Biochemist: The target is a SAM-dependent methyltransferase from Bacillota, possibly just one domain of it.

Target sequence: MKLSKRLKAISDLINPNSKVIDVGSDHAFLDIYLNKYKNCQCLAIDKSKYCTETAIDNARKFEADIKAITNDGLNGITLNDEIIVISGMGTRNIIKILNFDLTNNLILSSHTNIDDLKNFLDKKGYYIYKELIIEDGKTYNIIYAKHKGGAQ

Starting binder: LIEQLEEILEKLDVEFEFLDHLSADLKDIIRELSNEEDDLIEELGDPNAPEVQEVVRDIDTFRKKWKKVNDKMVDNMYAHEEVQKMYDKAKQ

The predicted pose of the binder on its target:
């Protein structure tokens, strides 16, 4: 199964058998790949019902067992030990989605105002565990962040 | 044979990158239209106003285009898997 360079780089940061929540999942190709080839439990979240229905259809076509829901960010979602992935959005939208107390490991990709995102993470008690730079027609920064008090 | 399969895999990769960018562009258009819909509903106070319904139809048109791109990306993934199997077998 083919992933874009950006999504493949995100997938490579995620250990097999992980629980993943993917916010802004679009086609859910990352979630399908993680489930099918890395034995991950994936929840795909998108604000658009049209994208969510497409994600379910794609999962069926690739015989993947993922969950896909229509939701405004993480509102009303109970978090446990899932890795939260937010990609394909600007820093302002990422900050809005994460504007509550949490300790989950984060994989974030924004091509705008990366310094603002880093400052936000620092204020939230997160440190940058890894940072990747991906060239794919544009430059993408991918940040893997862990919580100092909660994620070891 | 191996060289031909490598060229096909490269062409499939280039096509997939193009489709991925096109999908992102279509989603940006849909997002902008969705903002216009929200603005019109706030201004007019009626989600069923003709002006709002015109934007809703435009959104639907671009969502259908986005879905066609998604289906082409899925077809590309299938073709890539099949050609990759042939390449791996030839390399044995």

Structural biologist: All structures and binding outcomes here are computed predictions, not measurements.

Biochemist: Would the binder's D13->E variant outcompete the starting design for the target?

Structural biologist: Plausibly not; they look evenly matched in the prediction. D13, on the binder's first helix, forms a salt bridge with target K2. The longer glutamate still touches K2 but loses the bridge, and binder F16 slips away from that lysine. The starting design remains the parent sequence, meaning the best so far.

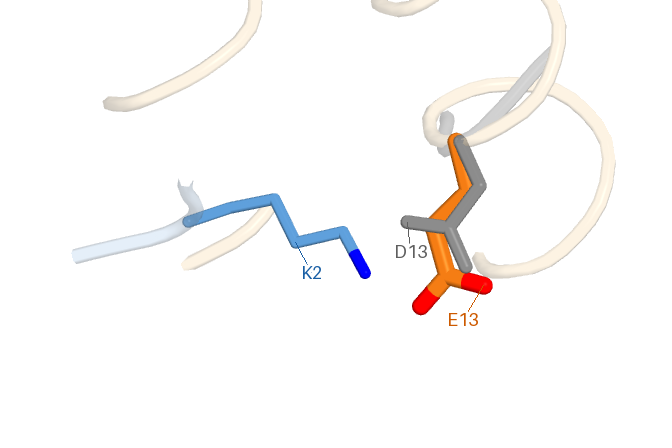
D13->E beside target K2, with the old side chain gray, the new one orange and target residues blue. The close-ups each come from a single predicted structure, whose polar contacts are dashed; the text counts only contacts that most of the models share.

Biochemist: Which direction does affinity move with K27->M, also on the first helix?

Structural biologist: Upward, in the prediction. The lysine forms salt bridges with target D26 and D46 and lies against D26 and C51. Methionine gives up the bridges but keeps the packing. Elsewhere, binder H21 gains a hydrogen bond to target D136, binder D28 pairs with target K138, and binder R31 reaches the backbone of target G24. An uncharged chain may fill this spot without the cost of stripping water from a charge. This variant becomes the parent sequence.

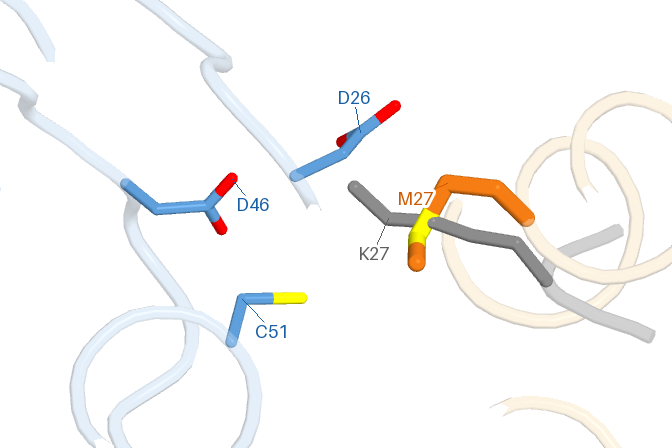
K27->M with target D26, D46 and C51.

Biochemist: Is D13->S deleterious to binding?

Structural biologist: No, it is predicted to be neutral. Serine replaces the salt bridge and packing against target K2 with a hydrogen bond, so a negative charge seems optional here. The parent sequence keeps D13.

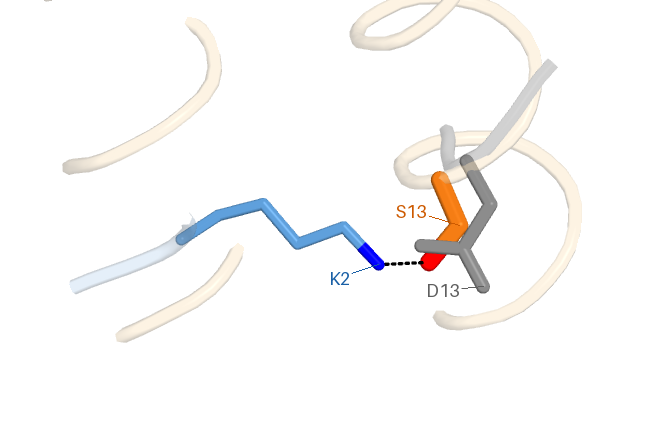
D13->S with target K2.

Biochemist: Take the claim that the R63->K variant and the parent sequence bind about equally. True or false?

Structural biologist: True, as modelled. R63, on the binder's second helix, hydrogen-bonds to target S48 and rests against Y50. Lysine loses the bond but still meets the ring, which suggests that the bond adds little. R63 stays.

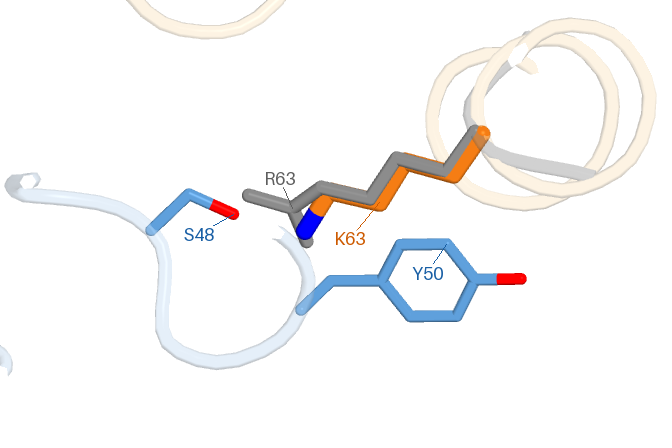
R63->K with target S48 and Y50.

Biochemist: Is the D25->N variant worse at binding than the parent sequence?

Structural biologist: No, it is computed to be equivalent. D25, on the first helix, forms a salt bridge with K138 in a target loop. Asparagine has a similar shape without the charge and finds no lasting partner on the target. The parent sequence is unchanged.

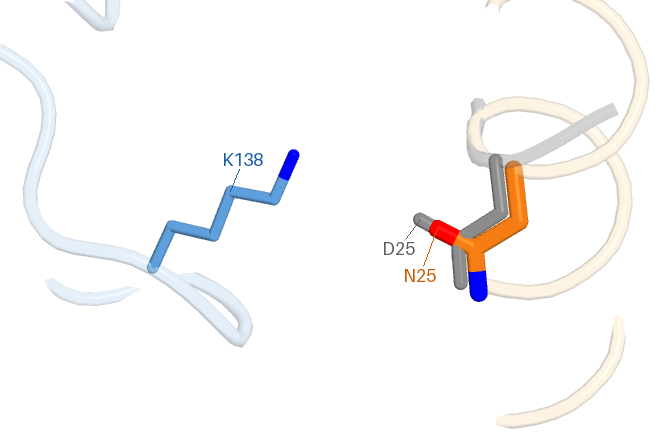
D25->N with target K138.

Biochemist: How would D25->S change the binder's engagement with the target?

Structural biologist: It is expected to leave engagement unchanged. The smaller serine also lets go of target K138. Water competes well for charged groups, which may explain why this bridge is dispensable. D25 is retained.

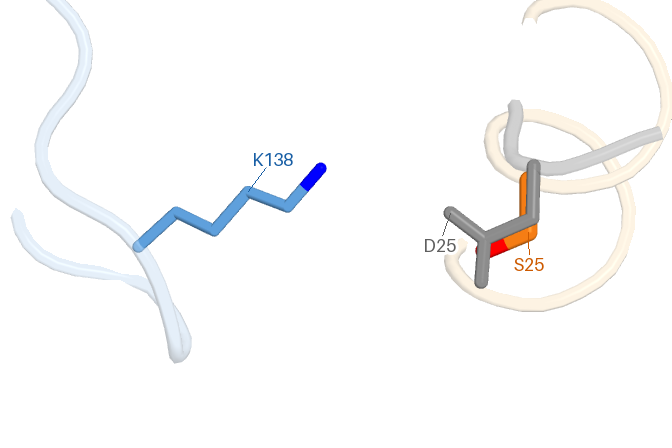
D25->S with target K138.

Biochemist: Would D13->E, now made alongside M27, outcompete the parent sequence?

Structural biologist: Plausibly not; the predictions put them level. Glutamate again touches target K2 without the salt bridge, so the extra length brings no apparent benefit in this background either. The mutation is not carried forward.

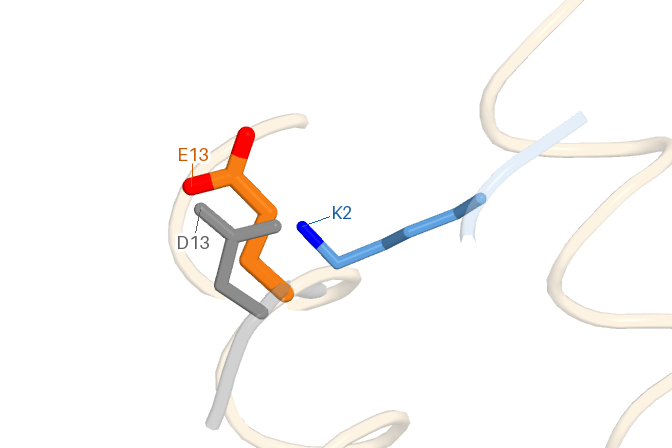
D13->E with target K2.

Biochemist: Which way does affinity move with D25->H and R63->V together?

Structural biologist: Predicted affinity stays put. Histidine drops the bridge to target K138, while valine loses the bond to target S48 but still leans on Y50. Binder K67 also parts from target T54. This fits the earlier tolerance at both positions, and the parent sequence stands.

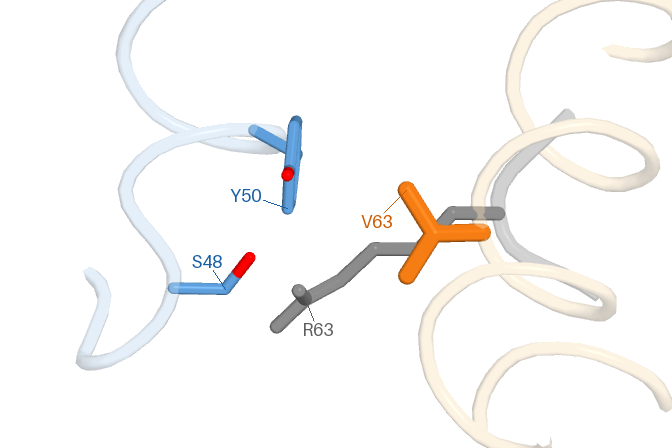
R63->V with target S48 and Y50.

Biochemist: Is the combination of D25->T and N70->Y deleterious?

Structural biologist: Yes, it is predicted to be deleterious. Threonine loses the bridge to target K138. On the second helix, tyrosine keeps the hydrogen bond that N70 makes to target N58 and adds contact with H27, F29 and T54. Binder E17 gains contacts with target S4 and K5, but binder H21, K67 and D71 lose theirs with target D136, T54 and K61, respectively.

Since other replacements at position 25 are tolerated, I suspect the bulky ring shifts how the binder sits, though neither mutation appears alone. Both are left behind.

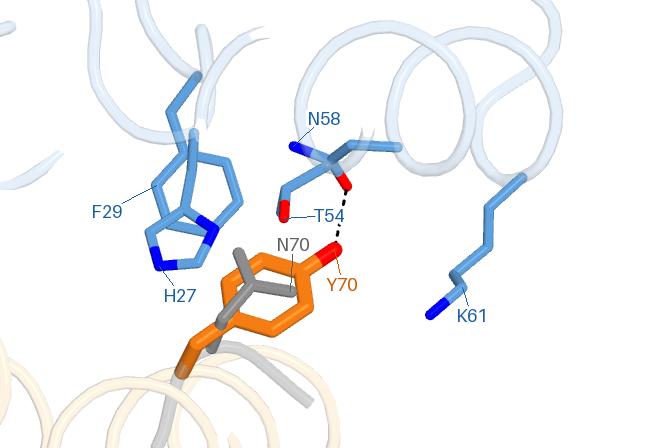
N70->Y with target H27, F29, T54, N58 and K61.

Biochemist: Suppose I claim that the V74->A variant binds about as well as the parent sequence. True or false?

Structural biologist: False; it is predicted to bind far worse. V74, on the second helix, nestles against target F29 and F62. Alanine reaches neither ring and touches K61 instead. Binder N70 also loses its bond to target N58, and binder Y78 loses contact with F62. Valine's branched hydrophobic side chain probably anchors this stretch of helix on the aromatic patch. V74 stays.

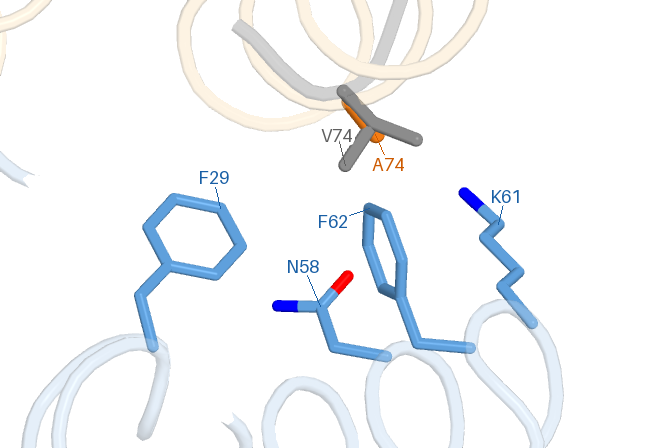
V74->A with target F29, N58, K61 and F62.

Biochemist: Is a variant with S23->K and Y78->F worse at binding than the parent sequence?

Structural biologist: Yes, it is modelled as worse. S23, on the first helix, only grazes target H27, whereas lysine lies against it and forms a salt bridge with target D26. On the second helix, phenylalanine keeps contact with target F62 and touches K61, but lacks the hydroxyl that bonds Y78 to the K61 backbone. Binder R31, D38 and R63 also lose polar links to target G24, K47 and S48, respectively.

Either the missing hydroxyl or crowding by the lysine could be responsible, and this pair cannot separate them. Neither mutation is kept.

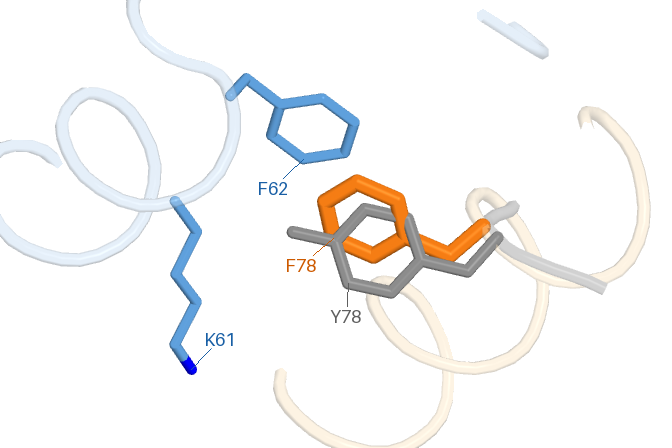
Y78->F with target K61 and F62.

Biochemist: How would F16->H change engagement with the target?

Structural biologist: It strengthens predicted engagement. F16, on the first helix, lies along target K2, L3 and S4. Histidine gives up L3 but keeps the other contacts and hydrogen-bonds to the S4 backbone. Binder E17 now settles against S4 and K5, bonding to the K5 backbone.

Binder D20 also moves clear of the like-charged target D136, although binder H21 loses its bond to D136 and binder D28 its bridge to target K138. A polar ring plausibly suits the available backbone groups of this segment better than a purely hydrophobic one. This variant is the new parent sequence.

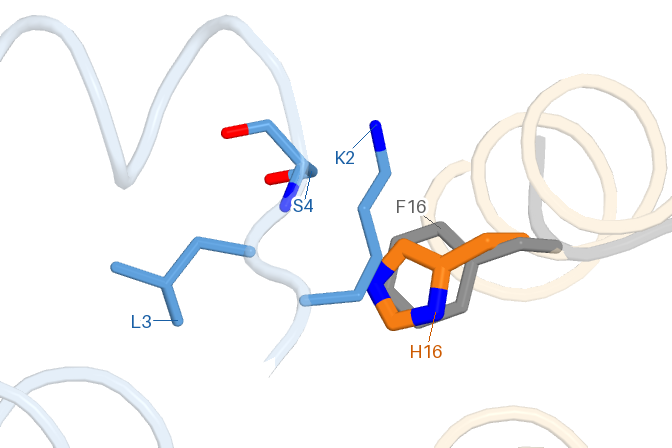
F16->H with target K2, L3 and S4.

Biochemist: Would the E81->M variant outcompete the parent sequence?

Structural biologist: Plausibly not; their computed binding is about even. E81, farther along the second helix, has no consistent contact with the target. Methionine reaches target M1 and F62, and binder Y78 gains contact with target K61. The contacts don't explain why this extra packing brings no gain. E81 remains.

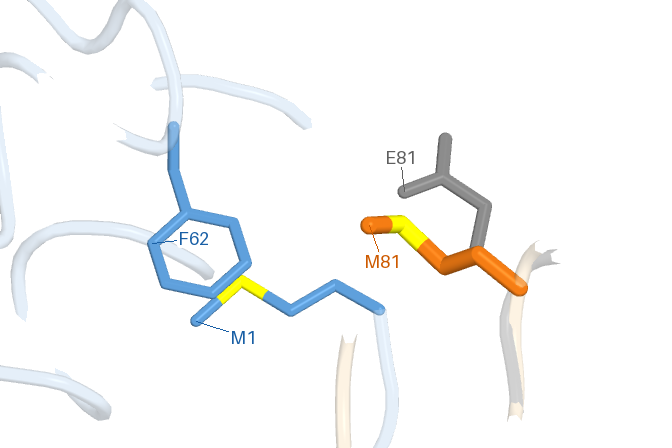
E81->M with target M1 and F62.

Biochemist: Where does affinity go with R31->K?

Structural biologist: Nowhere, according to the prediction. R31, on the first helix, forms salt bridges with target D26 and D46 and bonds to the G88 backbone. Lysine keeps the links to D26 and G88 but loses D46. Binder H21 parts from target Y140, and binder R63 trades its bond to target S48 for a backbone bond with Y50. Either positive side chain seems adequate at this acidic site, and the parent sequence keeps R31.

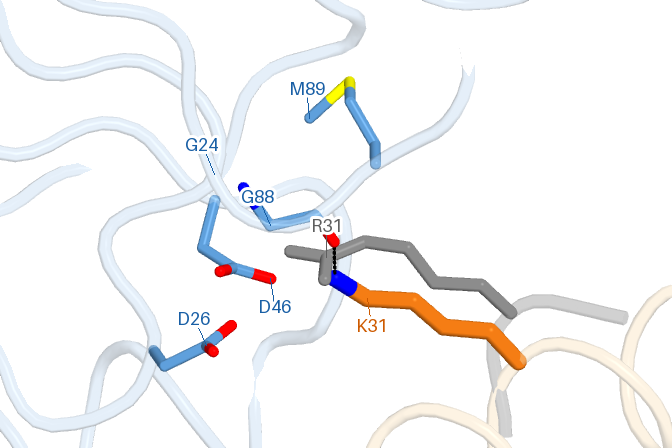
R31->K with target G24, D26, D46, G88 and M89.

Biochemist: Is R63->E together with M77->I deleterious?

Structural biologist: No; the pair is predicted to be advantageous. Despite the reversed charge, glutamate keeps the bond to target S48 and the contact with Y50. Isoleucine, on the second helix, meets target M1, F29 and F62, just as methionine does. Binder H21 loses its packing against target Y140.

These contacts don't account for the gain. The stiffer isoleucine might fit the hydrophobic patch better, or the charge change might help, but neither mutation is isolated. Both are carried forward.

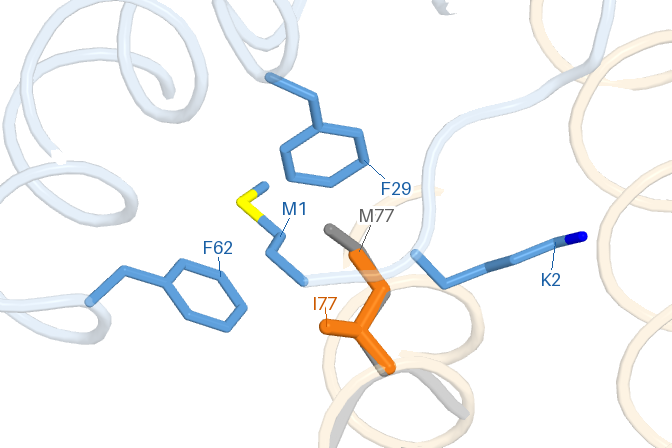
M77->I with target M1, K2, F29 and F62.

Biochemist: Which design is best overall?

Structural biologist: That last variant, which carries F16->H, K27->M, R63->E and M77->I. It is predicted to bind far better than the starting design, with a confidently modelled interface.

Final binder: LIEQLEEILEKLDVEHEFLDHLSADLMDIIRELSNEEDDLIEELGDPNAPEVQEVVRDIDTFEKKWKKVNDKMVDNIYAHEEVQKMYDKAKQ

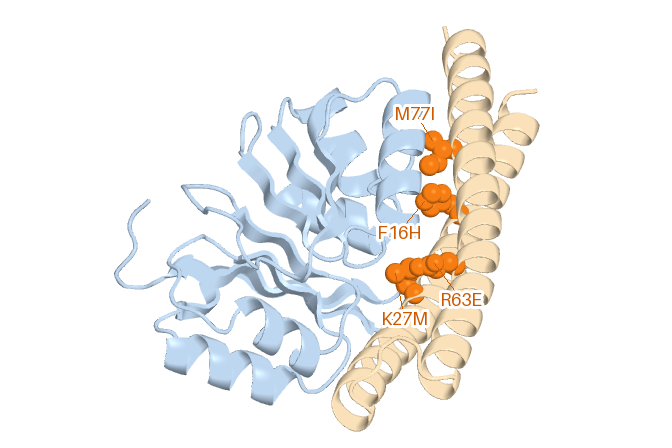
The whole final complex, with the target pale blue, the binder pale orange and side chains that differ from the start as orange spheres.

Biochemist: What does this target want from a binder?

Structural biologist: The predictions favor hydrophobic cover for target F29 and F62, supplied by binder V74 with M73, I77 and Y78 nearby. Binder W66 spans target D26, H27, Y50, C51 and T54, though no variant tests its importance.

On the first helix, they favor uncharged methionine over lysine at position 27, and histidine over phenylalanine at 16, where it can bond to the target backbone. Arginine or lysine serves at 31, facing target D26. Positions 13, 25 and 63 tolerate varied side chains, and added hydrophobic contact at 81 brings no predicted benefit.

Above all, the predictions argue against shrinking V74 to alanine. They also favor keeping the compact N70, the small S23 and the hydroxyl-bearing Y78, although that evidence comes only from paired mutations.